Researcher: The target is the UPF0303 protein NSA47_07420 from Bacillota.

Target sequence: MDLDKLLEKYQVELDTLVFDDFTNETALKIGLHIIEVAKKNNNKITIDINRFNHQIFHYSFENTTPDKDLWVSRKRNVVEHFFVSSIYMATKLKKDNTNLWDKYGLSPAQYAAVGGSFPIIVKNIGVIGSITVSGLKPEEDHGLVVTSIRNYLNTAH

Starting minibinder: MAEIVAVKYDGENEQGEEIFRAEVKKPITEEEAEENGEIIAERLKKYFPDAKGVAAFIFPAEFYQ

Backbone model:
């Protein structure tokens, strides 16, 4: 696996998956799309969309457990601390052969650099929140989020 | 002009105004901070249409990477 190429890929996502506006309706549409894709694939996930420290969408599939909420929080905290996707951070730490505790003094109890959380980036404002999925492999959690953002952005609205 | 990377909610003041912290990559002057704070506050109003006011204060981002 070429970590530099992965970082380039994740940086392109950060540079291109940018909103003109992010309303509660935006969150609902993206959240429902994530649910729809997860149902088709028989995936059991927890979804959280947070804007300005306000939970504006949350859904947990049947048979998910409370630990999924903890994973959501830990992934979201990385996005909201570093302003990049949690998989970008995971990849960068792997490339640098370090971890959040050693490099930044951030406890694994509150922070997890694991794919599945992506910043809500609004043009001319910046990062204002996060979209997070937990329950699949890190790359699959991440892919579900970014694919659903891309679907929203490519749809007339 | 400042390069804003993130905007975070910082609570409601006693006058009922919604307060935000806007984080920038690079240091800016006090005058630029005031001007950019006013611009960001105006852009945020659409998210808080019933708020008595919106204010944004500019801070350097310490962990932008």
């Amino acid at each position: 696996m070429d970590l530099d190429k992965l970082l380039e890929k994740y940086q392109v996502e950060l540079d291109t998956l940018v909103f003109d506006d992010f309303t509660n309706e935006t969150a609902l549409k993206i959240g429902l799309h994530i649910i729809e894709v997860a149902k088709k694939n028989n995936n059991k996930i927890t979804i959280d969309i947070n804007r300005f420290n306000h939970q504006i969408f949350h859904y947990s599939f049947e048979n998910t457990t409370p630990d999924k909420d903890l994973w959501v929080s830990r992934k979201r905290n990385v996005v909201e601390h570093f302003f990049v996707s949690s998989i970008y951070m995971a990849t960068k730490l792997k490339k640098d052969n370090t971890n959040l505790w050693d490099k930044y003094g951030l406890s694994p109890a509150q922070y997890a650099a694991v794919g599945g959380s992506f910043p809500i980036i609004v043009k001319n404002i910046g990062v204002i929140g996060s979209i997070t999925v937990s329950g699949l492999k890190p790359e699959e959690d991440h892919g579900l989020v970014v694919t659903s953002i891309r679907n929203y952005l490519n749809t007339a609205h | 002009m400042a390069e804003i990377v993130a905007v975070k909610y910082d609570g409601e003041n006693e006058q009922g105004e919604e307060i935000f912290r806007a984080e920038v990559k690079k240091p800016i002057t006090e005058e630029e901070a005031e001007e950019n704070g006013e611009i960001i506050a105006e852009r945020l109003k659409k998210y808080f249409p019933d708020a008595k006011g919106v204010a944004a204060f500019i801070f350097p981002a310490e962990f932008y990477q």

Modeller: Every structure and outcome discussed here is a computed prediction rather than an experimental measurement.

Researcher: In the first trial, is the interaction with the target likely to be reinforced by the binder replacements A6V/F48M?

Modeller: No, it is likely to be greatly undermined. The binder's Ala6, in its first strand, rests against target Phe83 and Val127, while its loop residue Phe48 meets target Phe52. The variant has no reliable bound position, so the damage cannot be traced to either site.

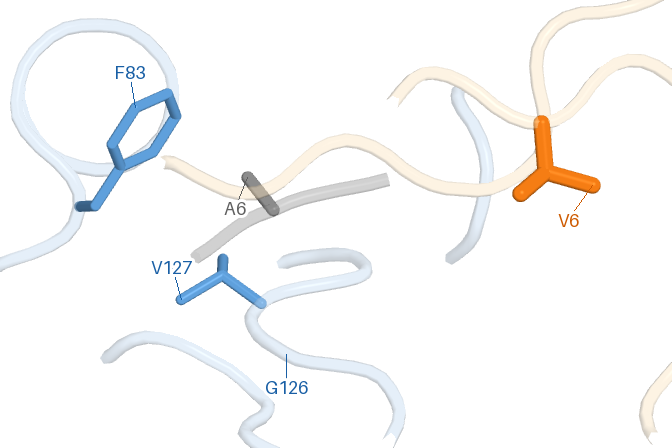
A6V overlaid on the earlier pose, with the old side chain gray, the new one orange, and target Phe83, Gly126 and Val127 blue. These views use one predicted model apiece and draw its polar contacts as dashes; the discussion ignores those that don't recur across predictions.

Researcher: Describe how the Y9T/I40R variant binds compared with the running best.

Modeller: It is predicted to bind far more weakly, and its placement is uncertain. Binder Tyr9 originally lies against target Phe52, and binder Ile40 grazes target Asn124 and Ile125. Losing a ring or bringing charge near nonpolar surface could each be costly.

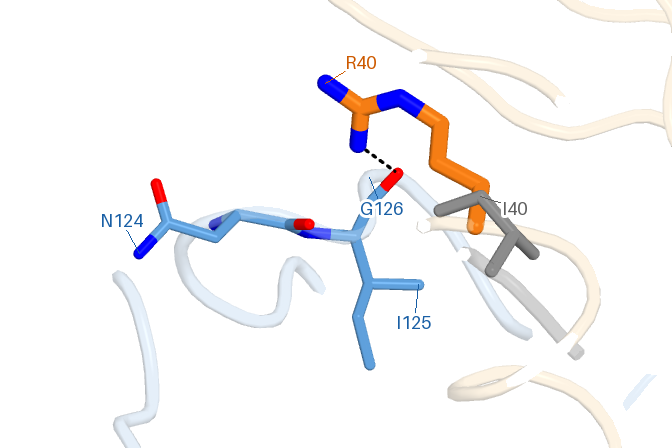
I40R with target Asn124, Ile125 and Gly126.

Researcher: Could A6L/V7L give the binder a tighter hold?

Modeller: No, a much looser hold is expected, with no dependable pose. Binder Val7 touches target Phe52 and Ile125 and forms a backbone hydrogen bond with target Val127. Larger side chains at positions 6 and 7 may crowd this pairing of strands.

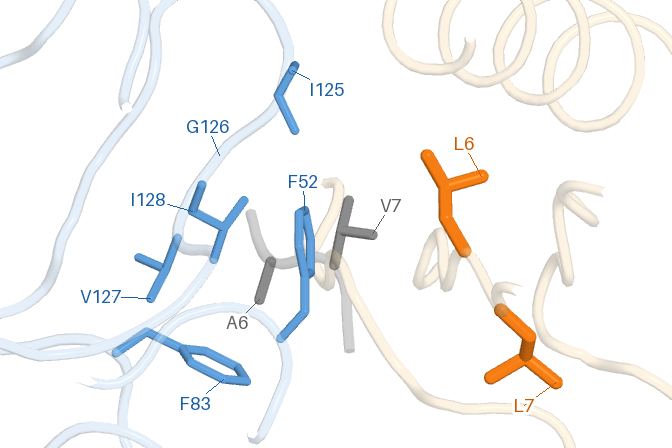
A6L/V7L overlaid on the earlier pose, near target Phe52, Phe83, Ile125 and Val127.

Researcher: Is the interaction likely to be reinforced by V5L/A61S?

Modeller: Yes, likely reinforced, and this becomes the running best. Binder Leu5 keeps valine's contact with target Phe83 and its backbone bond to target Val127. Binder Ala61 only brushes that phenylalanine, and serine makes no lasting contact. Elsewhere, binder Ile4 and Glu23 now reach target Ile125 and Phe83, respectively. That extra packing may help, though neither replacement can be credited alone.

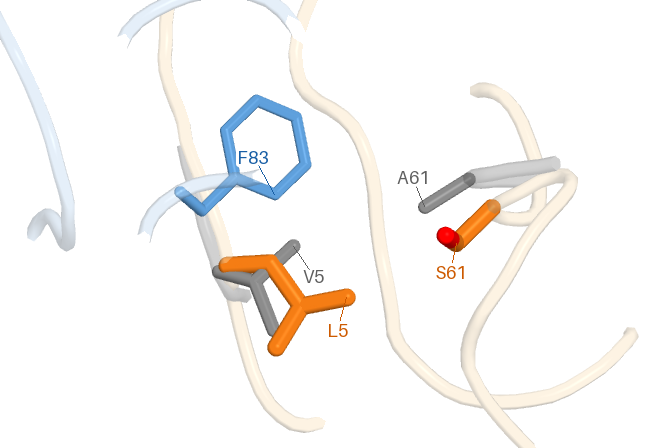
V5L/A61S with target Phe83.

Researcher: How does I4K/E23F/F48D bind compared with the running best?

Modeller: Far more weakly, by prediction. Binder Lys4 still meets target Ile125 and adds Asn124, and binder Phe23 stays against target Phe83. Binder Asp48, however, loses target Phe52, plausibly because a carboxylate suits an aromatic face poorly. Binder Tyr47 also loses its hydrogen bond to the backbone of target Phe22.

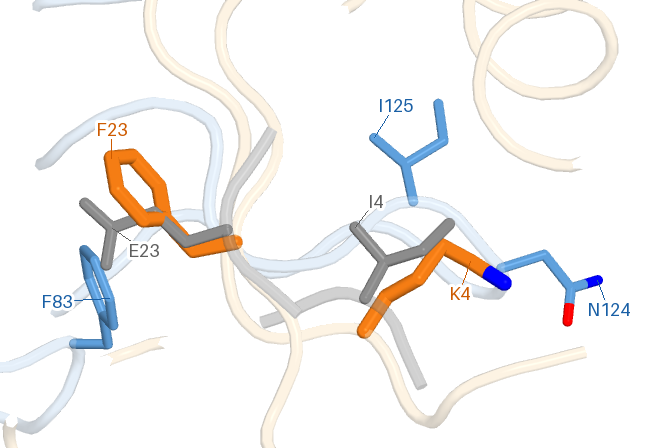
I4K/E23F with target Phe83, Asn124 and Ile125.

Researcher: Could K8Y/R43D/Y47R tighten the hold?

Modeller: No, the modelled hold is much looser. In the running best, binder Lys8, Arg43 and Tyr47 hydrogen-bond to the target backbone at Glu80, Asn124 and Phe22, respectively, and the tyrosine also bonds to target Asp21. The variant cannot be placed with confidence, perhaps because these polar anchors all change together.

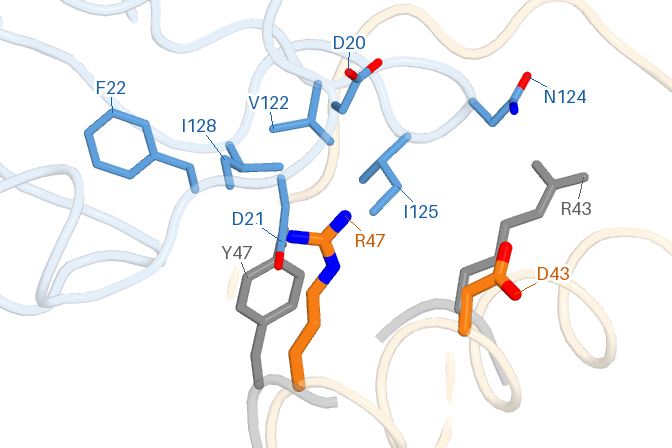
R43D/Y47R overlaid on the earlier pose, near target Asp21, Phe22, Asn124 and Ile125.

Researcher: Is I4V/L5V likely to reinforce the interaction?

Modeller: No, it likely undermines it. Binder Val5 preserves leucine's contacts, but the shorter Val4 only skims target Ile125 and Gly126, where isoleucine sits against Ile125. New contacts from binder Leu44 to target Ile125 and binder Lys46 to target Asp21 apparently do not compensate.

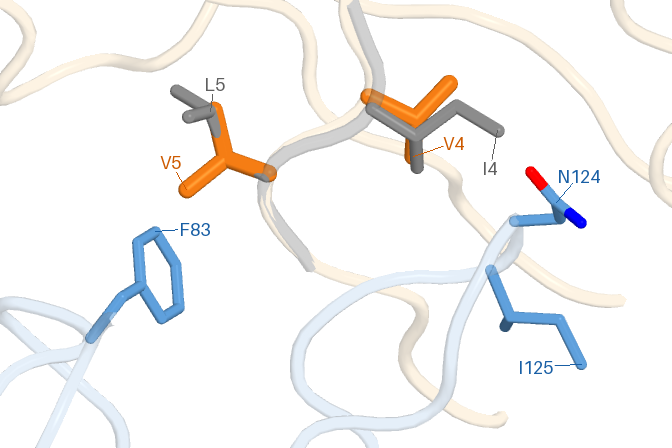
I4V/L5V with target Phe83, Asn124 and Ile125.

Researcher: Describe how I4M/A6I/R43Q binds relative to the running best.

Modeller: It is predicted to bind far more weakly. Binder Met4 leaves target Ile125, while binder Gln43 keeps that contact but lacks arginine's bond to target Asn124. Binder Ile6 adds contact with target Glu80, yet its strand neighbours Leu5, Val7 and Lys8 all lose interactions, suggesting that extra bulk unsettles the strand.

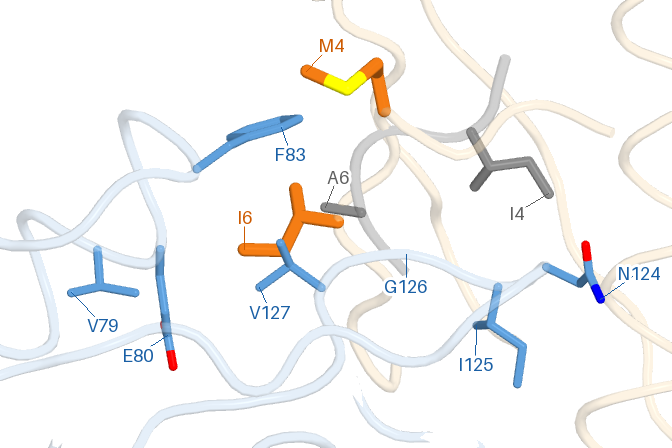
I4M/A6I with target Glu80, Phe83, Ile125 and Val127.

Researcher: Could A6Y/Y64H give a tighter hold?

Modeller: No, a much looser one is expected, and no trustworthy pose emerges. Binder Tyr64 lies against target Phe82 and Phe83 and bonds to the former's backbone. Histidine may not reach as far, and tyrosine may not fit the space that binder Ala6 occupies.

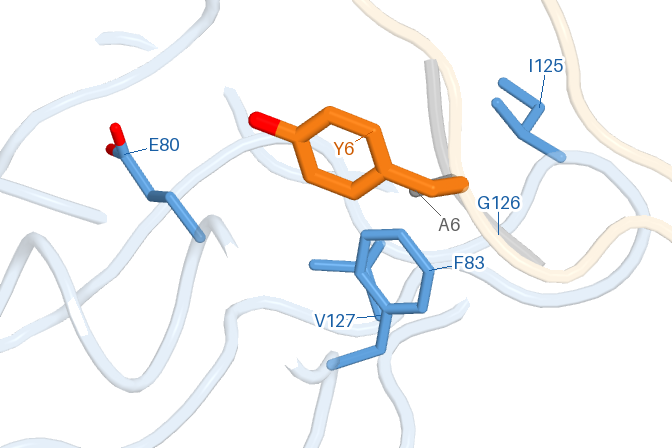
A6Y with target Glu80, Phe83 and Val127.

Researcher: Is the interaction likely to be reinforced by E23Y/Y47R?

Modeller: No, likely undermined. Binder Tyr23 retains contact with target Phe83. Binder Arg47 trades tyrosine's bonds to target Asp21 and Phe22, and its packing against Arg51 and Phe52, for a bond to the target's Asp20 backbone and contact with Ile125. The salt bridge from binder Lys46 to target Asp21 also disappears. Tyrosine's ring and hydroxyl seem better matched to this mixed surface.

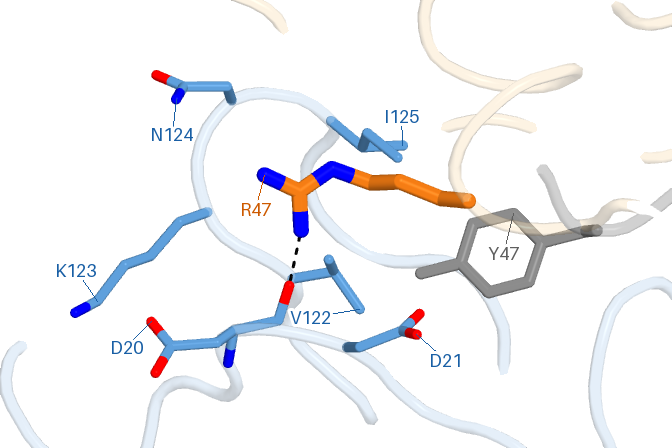
Y47R near target Asp20, Asp21 and Ile125, with the old binder overlaid on the new pose.

Researcher: How does L5V/E23Y bind compared with the running best?

Modeller: More tightly, the prediction says, so both replacements carry forward. Both positions still touch target Phe83, and binder Val5 keeps the backbone bond. Binder Val7 and Leu44 gain target Ile128 and Ile125, respectively, and binder Glu62 bonds to target His81, although binder Ile4 and Phe63 lose contacts. An aromatic partner may suit target Phe83, but each replacement also appears in an earlier losing trial, so its companions seem to matter.

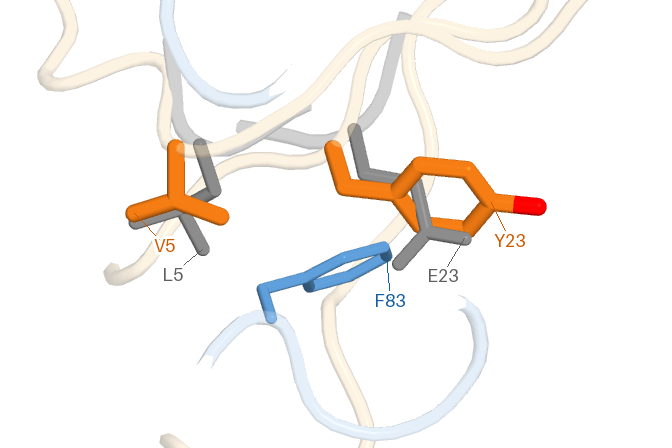
L5V/E23Y with target Phe83.

Researcher: Could F20Y/F48L/F63Y tighten the hold?

Modeller: No, the computed hold is much looser. Binder Tyr20 stays against target Phe52, but binder Leu48 loses it. Binder position 63 moves from target Val84, Tyr88 and Met89 toward His81 and Tyr104, keeping Phe82. Its tyrosine bonds to target His81 while binder Glu62 stops doing so, which suggests an exchange of hydrogen bonds with little to offset the lost packing.

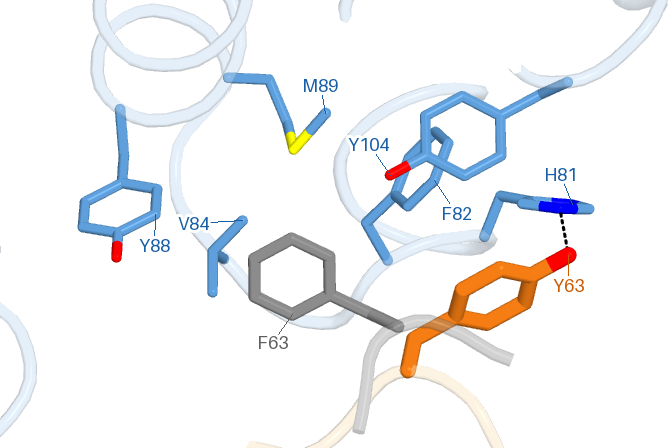
F63Y with target His81, Phe82, Val84, Tyr88, Met89 and Tyr104.

Researcher: Is E12K/E38K/A55K likely to reinforce the interaction?

Modeller: Yes, it is likely reinforced, and this becomes the running best. None of these binder positions touches the target consistently, before or after, and binder Val7 even loses target Ile128, so contacts do not explain the gain. The added positive charge might act at longer range, but that is conjecture.

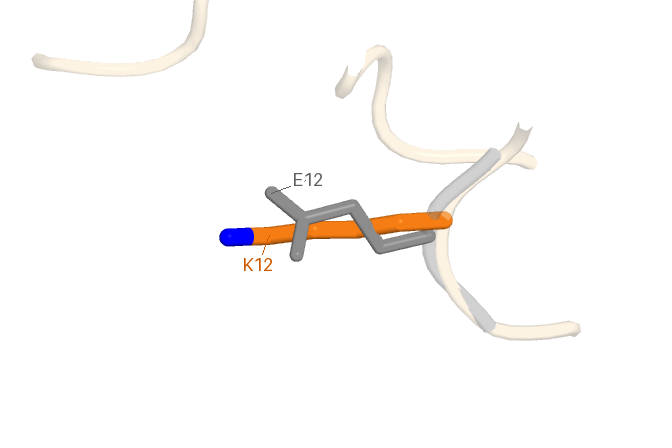
E12K, with no target residue near enough to draw.

Researcher: Describe how V7R/E62S binds compared with the running best.

Modeller: It is expected to bind far more weakly, with no reliable placement. Arginine puts a long, charged side chain where binder Val7 meets the nonpolar target Ile125. Serine may also be too short to reproduce binder Glu62's bond to target His81.

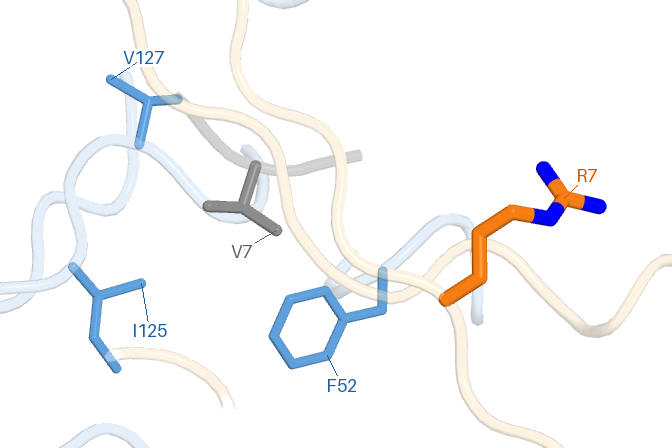
V7R overlaid on the earlier pose, near target Phe52, Ile125 and Val127.

Researcher: Could A6V/F63L give the binder a tighter hold?

Modeller: No, a much looser hold is predicted. Binder Val6 keeps alanine's partners, but binder Lys8 loses target Glu80 and Phe83, and binder Tyr23 also leaves that phenylalanine. Binder Leu63 lacks the former ring's contacts with target Phe82 and Met89. Strand crowding and lost aromatic packing could both contribute.

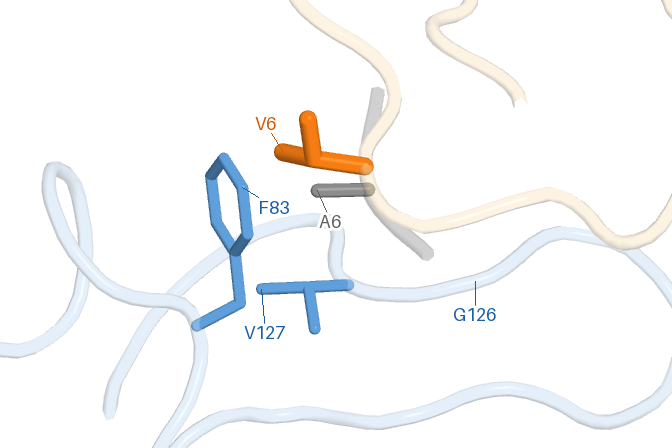
A6V with target Phe83, Gly126 and Val127.

Researcher: Is the interaction likely to be reinforced by R43Y/Y47W/F63H?

Modeller: No, it is likely to be severely undermined. Binder Tyr43 bonds to target Asp21 instead of Asn124. Binder Trp47 spreads over target Asp21, Phe22, Thr23, Arg51 and Phe52 but loses tyrosine's hydrogen bonds, and binder His63 keeps target Phe82 without Met89. Broader contact may be a poor substitute for well-placed polar bonds.

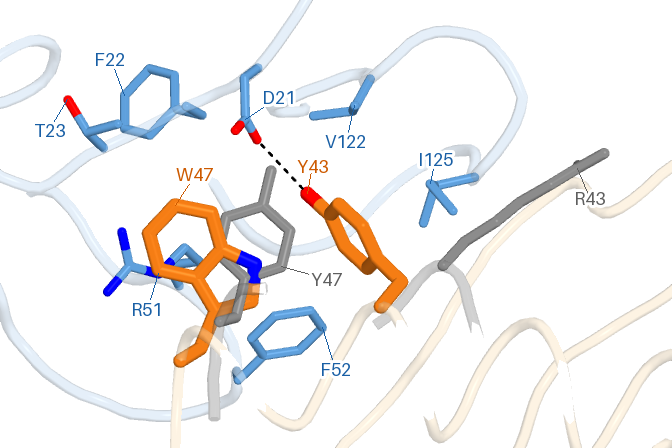
R43Y/Y47W with target Asp21, Phe22, Arg51, Phe52 and Ile125.

Researcher: How does V5I/K46E bind compared with the running best?

Modeller: It is modelled as binding more weakly. Binder Ile5 keeps valine's contacts, whereas binder Glu46 loses lysine's salt bridge to target Asp21. Placing like charges near each other is the more plausible cause, although this trial does not isolate it.

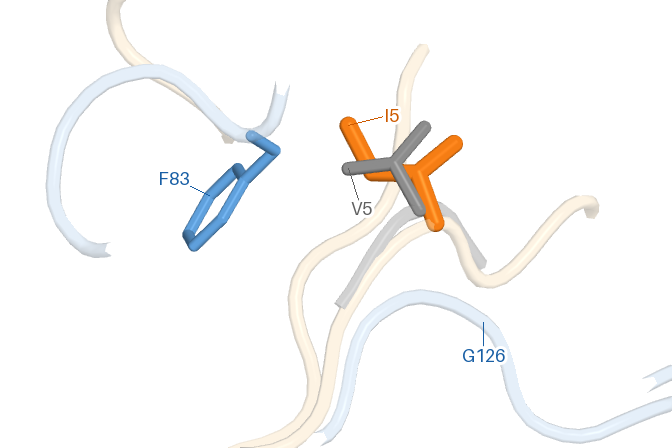
V5I with target Phe83 and Gly126.

Researcher: Which design is best overall?

Modeller: The one carrying E12K/E23Y/E38K/A55K/A61S, with position 5 back at valine. It is predicted to bind far better than the start, with a confidently modelled interface.

Final sequence: MAEIVAVKYDGKNEQGEEIFRAYVKKPITEEEAEENGKIIAERLKKYFPDAKGVKAFIFPSEFYQ

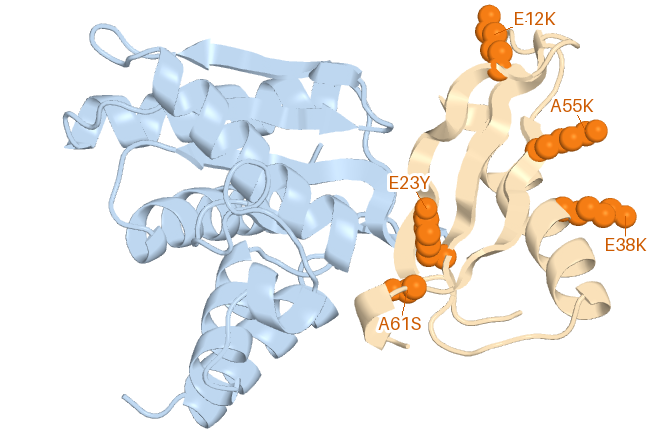
The final complex, with the target pale blue, the binder pale orange and side chains that differ from the start as orange spheres.

Researcher: What does this target want from a binder?

Modeller: The predictions favor a binder strand whose positions 5 and 7 pair with the backbone of target Val127, with valine or leucine at 5, a small alanine at 6 and valine at 7. Aromatic binder residues flank it: Tyr9, Phe20 and Phe48 against target Phe52, Tyr23 against target Phe83, and Phe63 against target Phe82 and Met89. Binder Leu44 adds nonpolar contact with target Phe52 and Ile125.

They also favor polar anchors: binder Lys8, Arg43 and Tyr47 bonding to the target backbone, binder Lys46 and Tyr47 engaging target Asp21, and binder Glu62 reaching target His81. Lysines outside the interface may help.

Since the replacements come in groups, the cautions are inferences: avoid enlarging binder positions 6 and 7, putting acids at 43 or 46, or giving up Tyr47, Phe48 or Phe63.